The starting design is a 122-residue nanobody that sits across a helix and a neighbouring strand of its target, the transcription factor Pcc1 from Candidatus Parvarchaeota. All structures and binding outcomes here are computed, not measured.

Target: MSKPFKFEAILRIDKGREFAENALPSLLGGFTKSDRFKLSARTKGGIMQIDIKAADASMLHSVMNTLISTIKTLEMIDKYE

Starting nanobody: QVQLVESGGGSAQPGGSLRLSCAVSGSGFEIYSLGWFRQAPGKQRELVARIIPKSGSINYADSVKGRFTISRDNGWNTVYLQSNSLKPEDSAVYYCNVIVLQLSDGRYYAYWGQGTQVTVSS

Here is the predicted structure of the unmutated complex.
Amino acid sequence: MSKPFKFEAILRIDKGREFAENALPSLLGGFTKSDRFKLSARTKGGIMQIDIKAADASMLHSVMNTLISTIKTLEMIDKYE
Amino acid sequence: QVQLVESGGGSAQPGGSLRLSCAVSGSGFEIYSLGWFRQAPGKQRELVARIIPKSGSINYADSVKGRFTISRDNGWNTVYLQSNSLKPEDSAVYYCNVIVLQLSDGRYYAYWGQGTQVTVSS
Repeated sequence: MSKPFKFEAILRIDKGREFAENALPSLLGGFTKSDRFKLSARTKGGIMQIDIKAADASMLHSVMNTLISTIKTLEMIDKYE
Repeated sequence: QVQLVESGGGSAQPGGSLRLSCAVSGSGFEIYSLGWFRQAPGKQRELVARIIPKSGSINYADSVKGRFTISRDNGWNTVYLQSNSLKPEDSAVYYCNVIVLQLSDGRYYAYWGQGTQVTVSS
């Protein structure tokens, strides 16, 4: 019934409110619906926390890679401002 | 729970226009972000446009700036993408995306429409 997700991770991003506001749609929006993982996010001030639940380590790795790649892309855009 | 109903896709000539619509329904949440992503064959899904209703903030992908306009209906949770000056490069499946703040747990979640095909003839 409960707990199809054996792996969990938390990704915290402390880059300010403007970054969090702009990044949230891209970070959560980079994934189609799946029974193999679940994403949610919280914000406190300028800190964004993404909660990742995954069915196995391979899925966790894939989700984290996608999230990190998106963050890197967003940081490159912000860096050249 | 959140439900999304997309409409407005189809075929267009280069230089033509299409208007996509996405109606969001359900209860127990506040809408944080409404927008559109697209995915062409062999390419990654990319953000096209999004609006954050509370602040009025709007973002567009560089590839659509000046040609596409995102808007929403007051009093109705419907987001529109007016897509003008269409190019063959705009051909893709367009996905409505909503990010909600779920009131029961205070967390943000993403929800997706089923996708609607936009085809611009070359």

Numbering is sequential along each chain and follows no antibody scheme. Binder Y32 in CDR1, R50, I52 and S55 in CDR2, and I99 and A110 in CDR3 meet the target helix between E21 and L28, while framework F37 and W112 cover target G29. CDR3 residues R107 to Y109 run along the target strand from S40 to R42. Each mutant is built on and compared with the best design so far, called the reference.

Y108M replaces a CDR3 tyrosine that rests on target L24 and A41 and shares a backbone hydrogen bond with A41. After this substitution, predicted affinity is about the same, and tyrosine is kept. Methionine makes the same contacts, suggesting that the ring is dispensable.

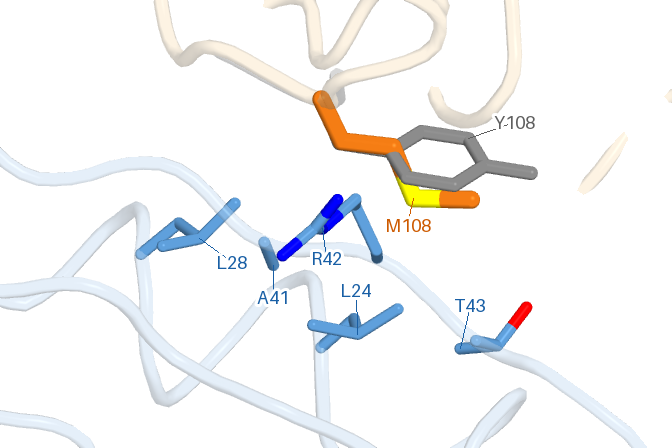
Y108M beside target L24 and A41, with the old side chain gray, the new one orange and target residues blue. Dashes in these pictures mark polar contacts in a single prediction; some don't hold up in repeat predictions, and the text doesn't count them.

N97K lengthens a CDR3 residue that grazes target G29. Following the substitution, the modelled complex shows impaired binding. No reliable pose emerges, but a long, charged side chain may be hard to accommodate here.

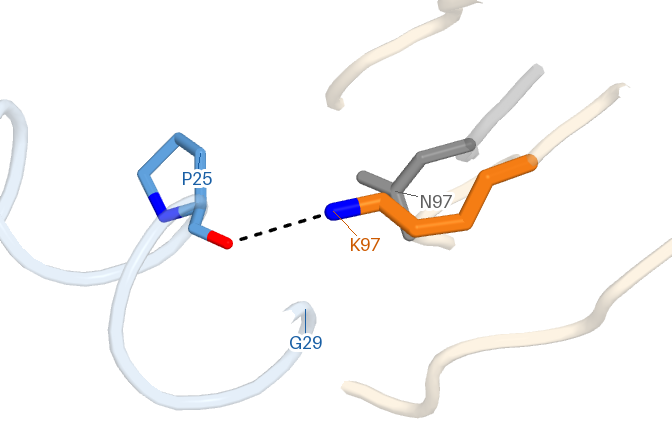
N97K near target P25 and G29.

Y32F, S33T and R50K alter residues that respectively contact target L24, brush P25, and touch P25 while hydrogen-bonding to N22. Alongside them, R107G removes a hydrogen bond to target S40 and a salt bridge to D51. Their predicted effect on binding is a reduction. The pose is uncertain, and losing the salt bridge is only one possible cause.

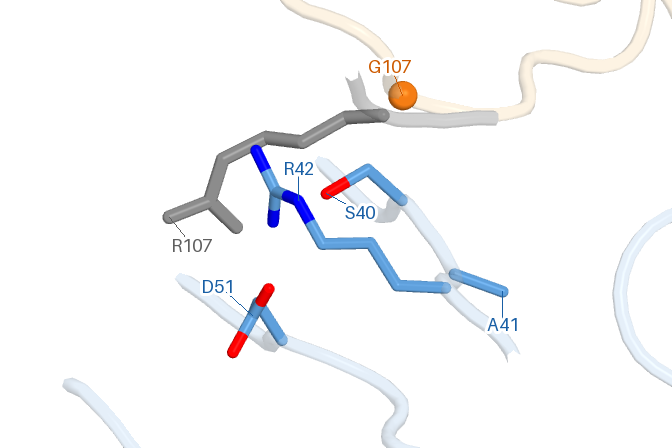
R107G with target S40, R42 and D51.

A110E puts a carboxylate where alanine lies against target L28. Benchmarked against the reference, this mutant ranks lower for predicted binding. Its placement is unresolved, though a leucine surface would offer little compensation for stripping water from a charge.

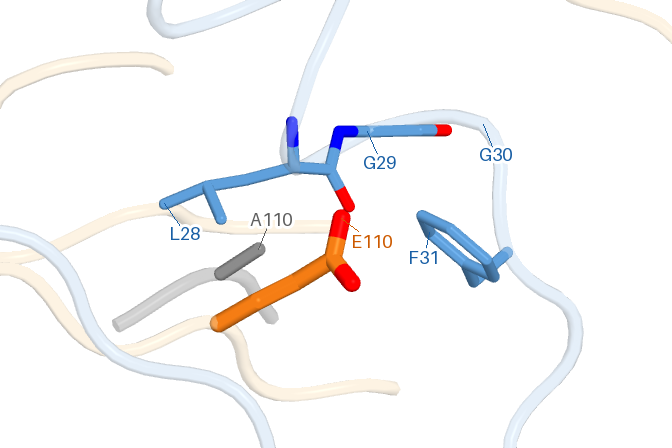
A110E near target L28 to F31.

S33F, S57R, I99Y and Y109N come together. Binder S33 skims target P25, S57 has no stable partner, I99 covers target L24, P25 and L28, and Y109 leans on target S40. In silico, the set should lower affinity. No dependable pose is found; the added rings may crowd the helix.

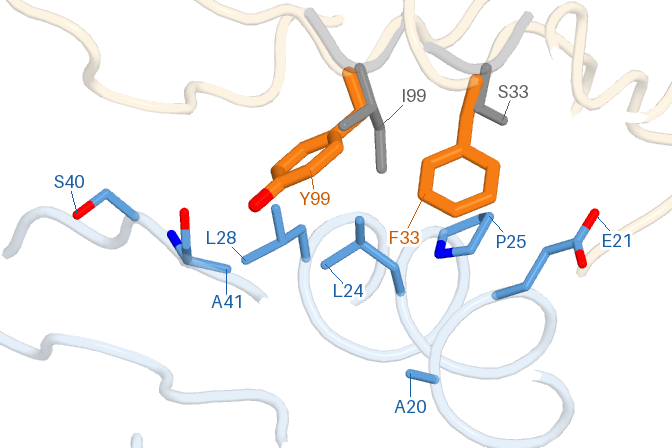
I99Y and S33F overlaid on the reference pose, near target L24, P25 and L28.

Y108G removes the side chain lying on target L24 and A41. Predicted affinity is lower afterwards, and the pose is ill-defined. Since methionine is tolerated, this position probably needs nonpolar bulk, or a backbone less flexible than glycine's.

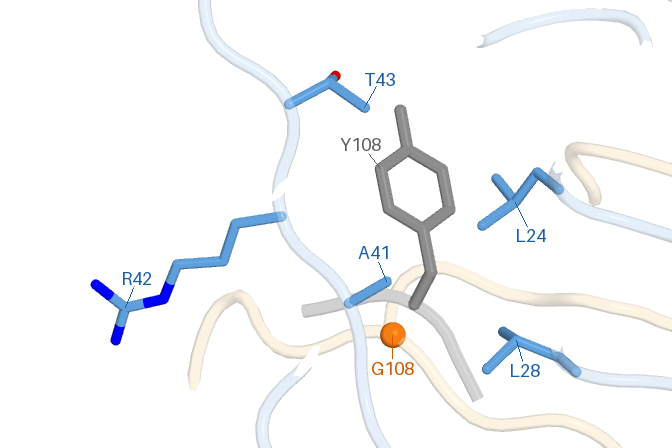
Y108G overlaid on the reference pose, near target L24 and A41.

N59F replaces a CDR2 asparagine in marginal contact with target N22. The resulting complex shows improved predicted binding and becomes the reference. F59 has no persistent target partner, while binder W112 shifts its hydrogen bond from the backbone of target F31 to that of G29. These contacts do not explain the gain.

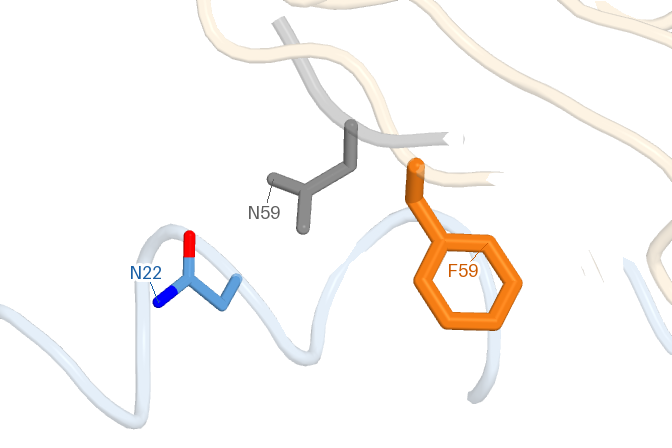
N59F near target N22.

I99L and Y109R change CDR3 residues that now lie on target P25 and L28, and on S40, respectively. Judged against the new reference, the effect is a reduction in predicted binding. Both keep their contacts and L99 also reaches target L24, leaving the loss unexplained.

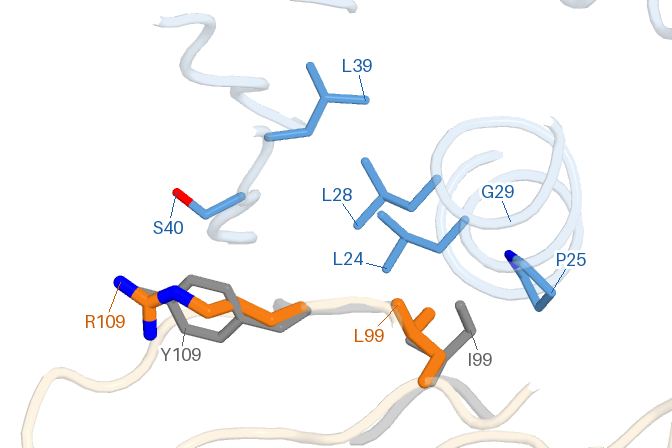
I99L and Y109R with target L24, P25, L28 and S40.

S33D, N97Q, I99Q and Y109H alter residues at target P25, the edge of G29, P25 and L28, and S40, respectively. The mutant ranks far below the reference for predicted binding and cannot be placed reliably. Polar groups facing the helix's nonpolar patch may contribute.

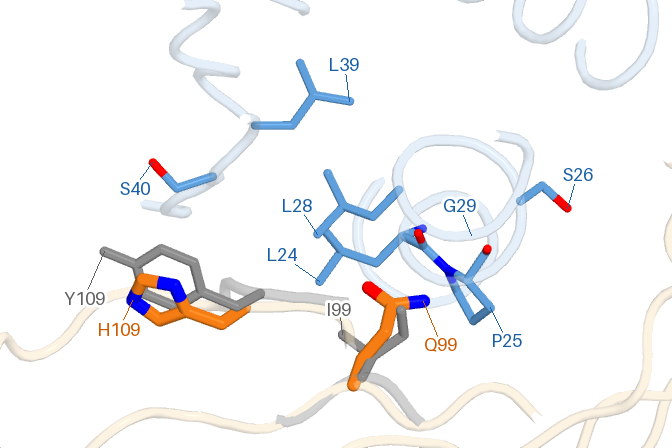
I99Q and Y109H overlaid on the reference pose, near target P25, L28 and S40.

R107H replaces the arginine that bonds to target S40 and D51 while lying against the like-charged R42. Computationally, this should lower affinity. Histidine still touches target S40 and R42 but loses the hydrogen bond and salt bridge. Those bonds appear to outweigh both the relief of charge repulsion and new contacts from binder R45 to target T32 and binder W112 to target F31.

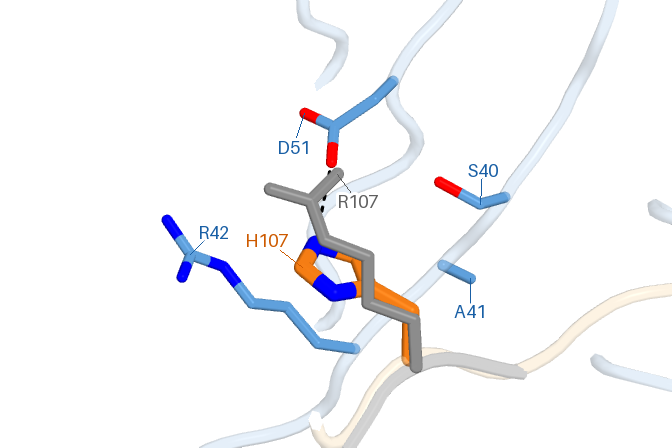
R107H with target S40, R42 and D51.

S33Y and R50S change residues resting on target P25, while R107K and Y108I change the partners of target D51 and A41. After these substitutions, predicted affinity is far lower, with no settled pose. Disturbing helix and strand contacts together may be responsible.

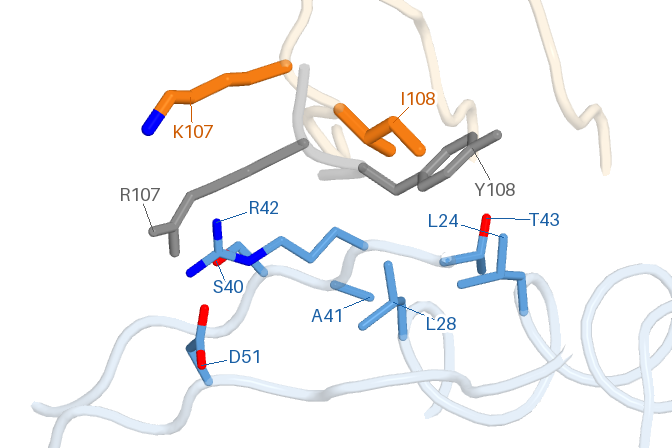
Y108I and R107K overlaid on the reference pose, near target L24, A41 and D51.

Y32I, S33L, G106K and Y109I are combined. In the reference, Y32 hydrogen-bonds to the backbone of target E21 and contacts L24 and P25, while the others meet target P25, the fringe of R42, and S40. The modelled complex shows greatly impaired binding. Its geometry is uncertain, but isoleucine could not supply the hydrogen bond made by binder Y32.

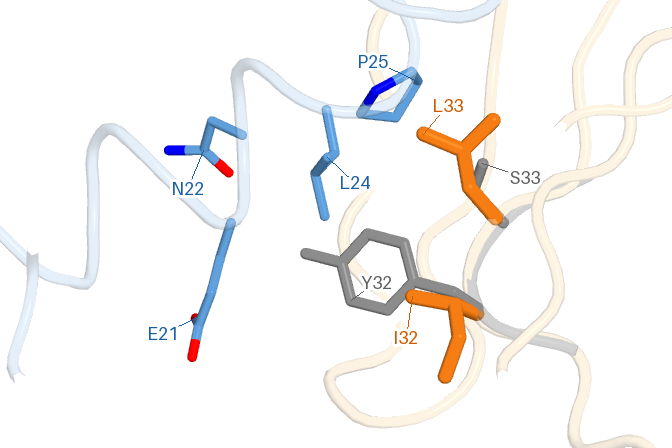
Y32I and S33L overlaid on the reference pose, near target E21, L24 and P25.

I52T changes a CDR2 residue that only skirts target E21 and N22, and Y108V shortens the side chain on target L24 and A41. The predicted effect is a large reduction in binding. No clear pose results; valine may be too short to fill the tyrosine's place.

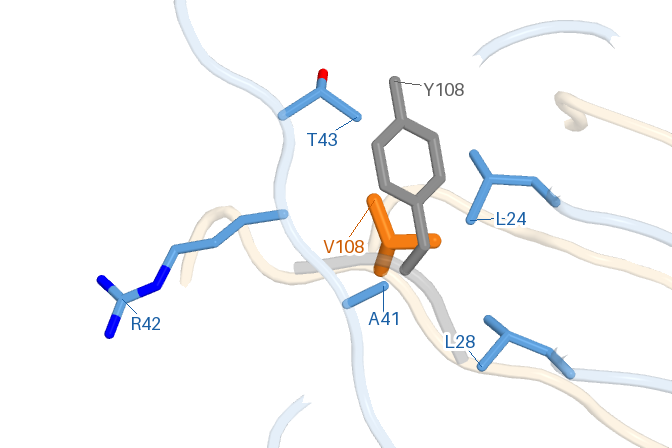
Y108V overlaid on the reference pose, near target L24 and A41.

I52L with Y108V alters the same contacts but keeps position 52 nonpolar. This mutant also ranks far lower for predicted binding and lacks a reliable pose. The shared valine is the likelier cause, although neither pair excludes a need for isoleucine at 52.

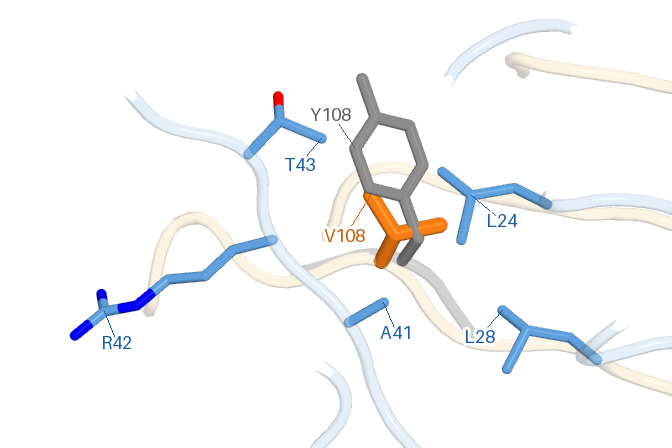
Y108V with target L24, L28 and A41.

Y32H, S33A and I52M change residues along target E21 to P25, and R107E reverses the charge facing target D51. In silico, they should lower affinity. The nanobody adopts a different pose, in which H32 hydrogen-bonds to target S69 and T73, A33 meets target I77, M52 lies on target T70, T73 and L74, and E107 has no lasting partner. Repulsion from target D51 may disfavor the original site.

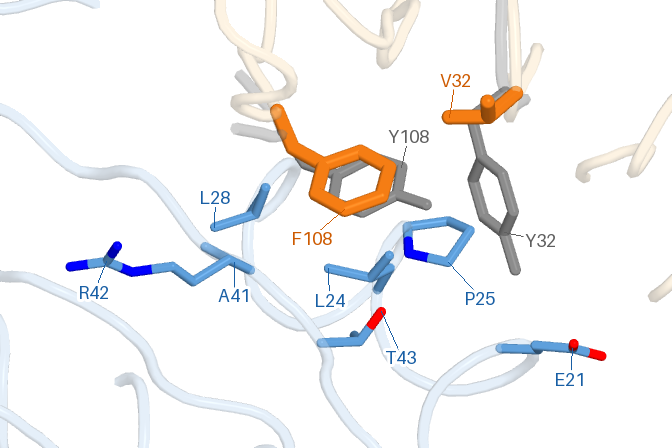
Y108F and Y32V overlaid on the reference pose, near target E21, L24 and A41.

Preceding that mutant in the series, and built on the same reference, is one combining Y32V, S33V, Y108F and Y109F, at residues that touch target E21 to P25, A41 and S40. After these substitutions, predicted affinity is far lower and the pose is undetermined. Valine at binder position 32 cannot offer a side-chain hydrogen bond to target E21, which may contribute. Neither mutant is carried forward.

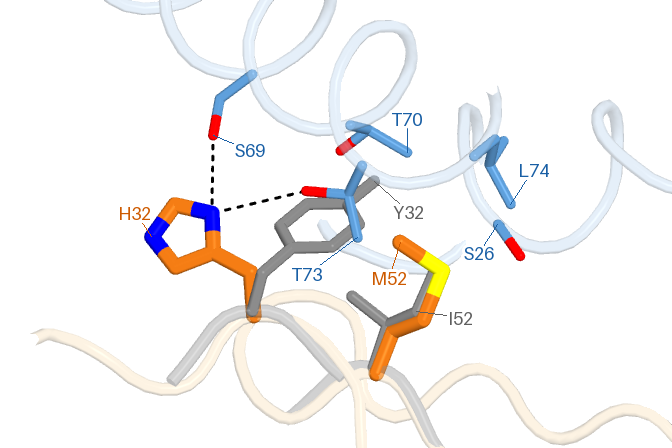
Y32H and I52M near target S69, T70, T73 and L74, with the reference overlaid on the mutant's pose.

Y32H, R50N, I58T and Y108F are made together. Binder Y32 bonds to target E21, R50 rests on target P25, I58 has no regular contact, and Y108 lies on target L24 and A41. The complex shows improved predicted binding, and all four substitutions join N59F in the reference. H32 preserves the bond to the target E21 backbone, N50 stays on target P25, and T58 just reaches target E81. F108 keeps the tyrosine's contacts and adds target T43, while binder I52 meets target N22 and binder F59 meets target Y80. Extending towards the target's C-terminus while preserving the core may explain the gain, but no substitution is isolated.

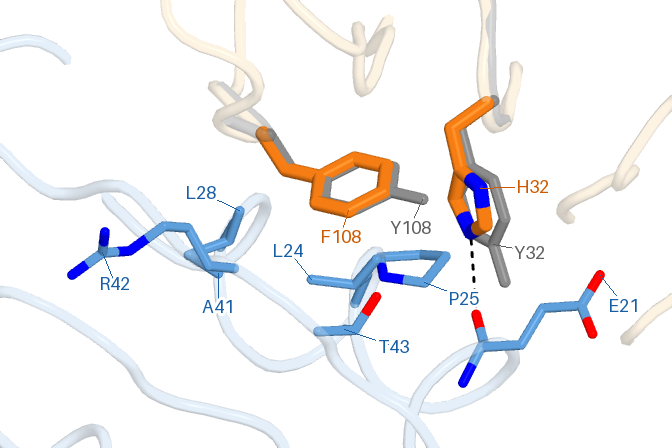
Y108F and Y32H with target E21, L24, A41 and T43.

P53V and T58H alter CDR2, where the proline has no consistent target contact and the threonine grazes target E81. Judged against the reference, the predicted effect is an improvement, and both are kept. V53 remains without a steady partner, whereas H58 forms a backbone-to-backbone hydrogen bond with target E81. Binder I52 moves from target N22 to P25, and binder D105 gains a backbone hydrogen bond to target R42. Because the new bonds involve the backbone, a change in loop shape from either substitution is a plausible cause.

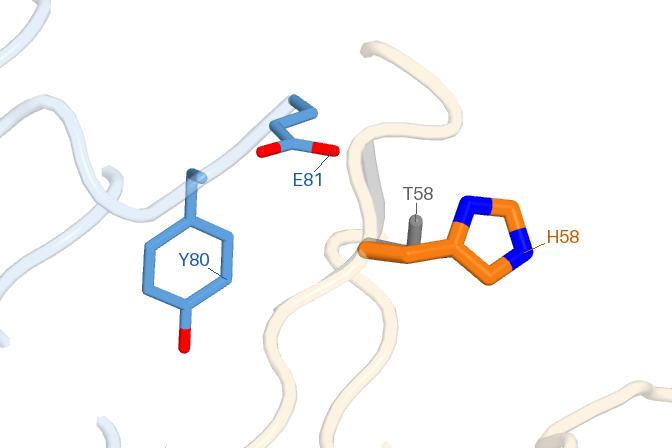
T58H with target Y80 and E81.

This mutant is the best design overall. It carries Y32H, R50N, P53V, I58H, N59F and Y108F, ranks far above the start for predicted binding, and has a confidently modelled interface.

Final nanobody: QVQLVESGGGSAQPGGSLRLSCAVSGSGFEIHSLGWFRQAPGKQRELVANIIVKSGSHFYADSVKGRFTISRDNGWNTVYLQSNSLKPEDSAVYYCNVIVLQLSDGRFYAYWGQGTQVTVSS

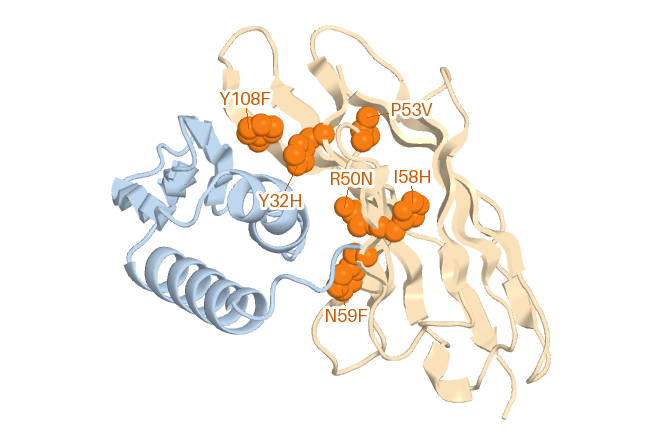
The final complex, with the target pale blue, the binder pale orange and side chains that differ from the start as orange spheres.

The predictions favor a binder that covers the target's L24, P25 and L28 patch with nonpolar side chains: isoleucine at 99, alanine at 110, and an aromatic ring or methionine at 108, whose backbone pairs with target A41. Around this core they favor arginine at 107 for target S40 and D51, tyrosine or histidine at 32 for the target E21 backbone, and a CDR2 that reaches target K79 to E81 through binder S57, H58 and F59. Framework F37 and W112 cover target G29 in both the starting and final designs.

They disfavor lysine at 97, glutamate at 110, histidine at 107, and glycine or probably valine at 108. Binder S33, I99 and Y109 seem best retained, since every mutant that changes them ranks lower, although none is changed alone.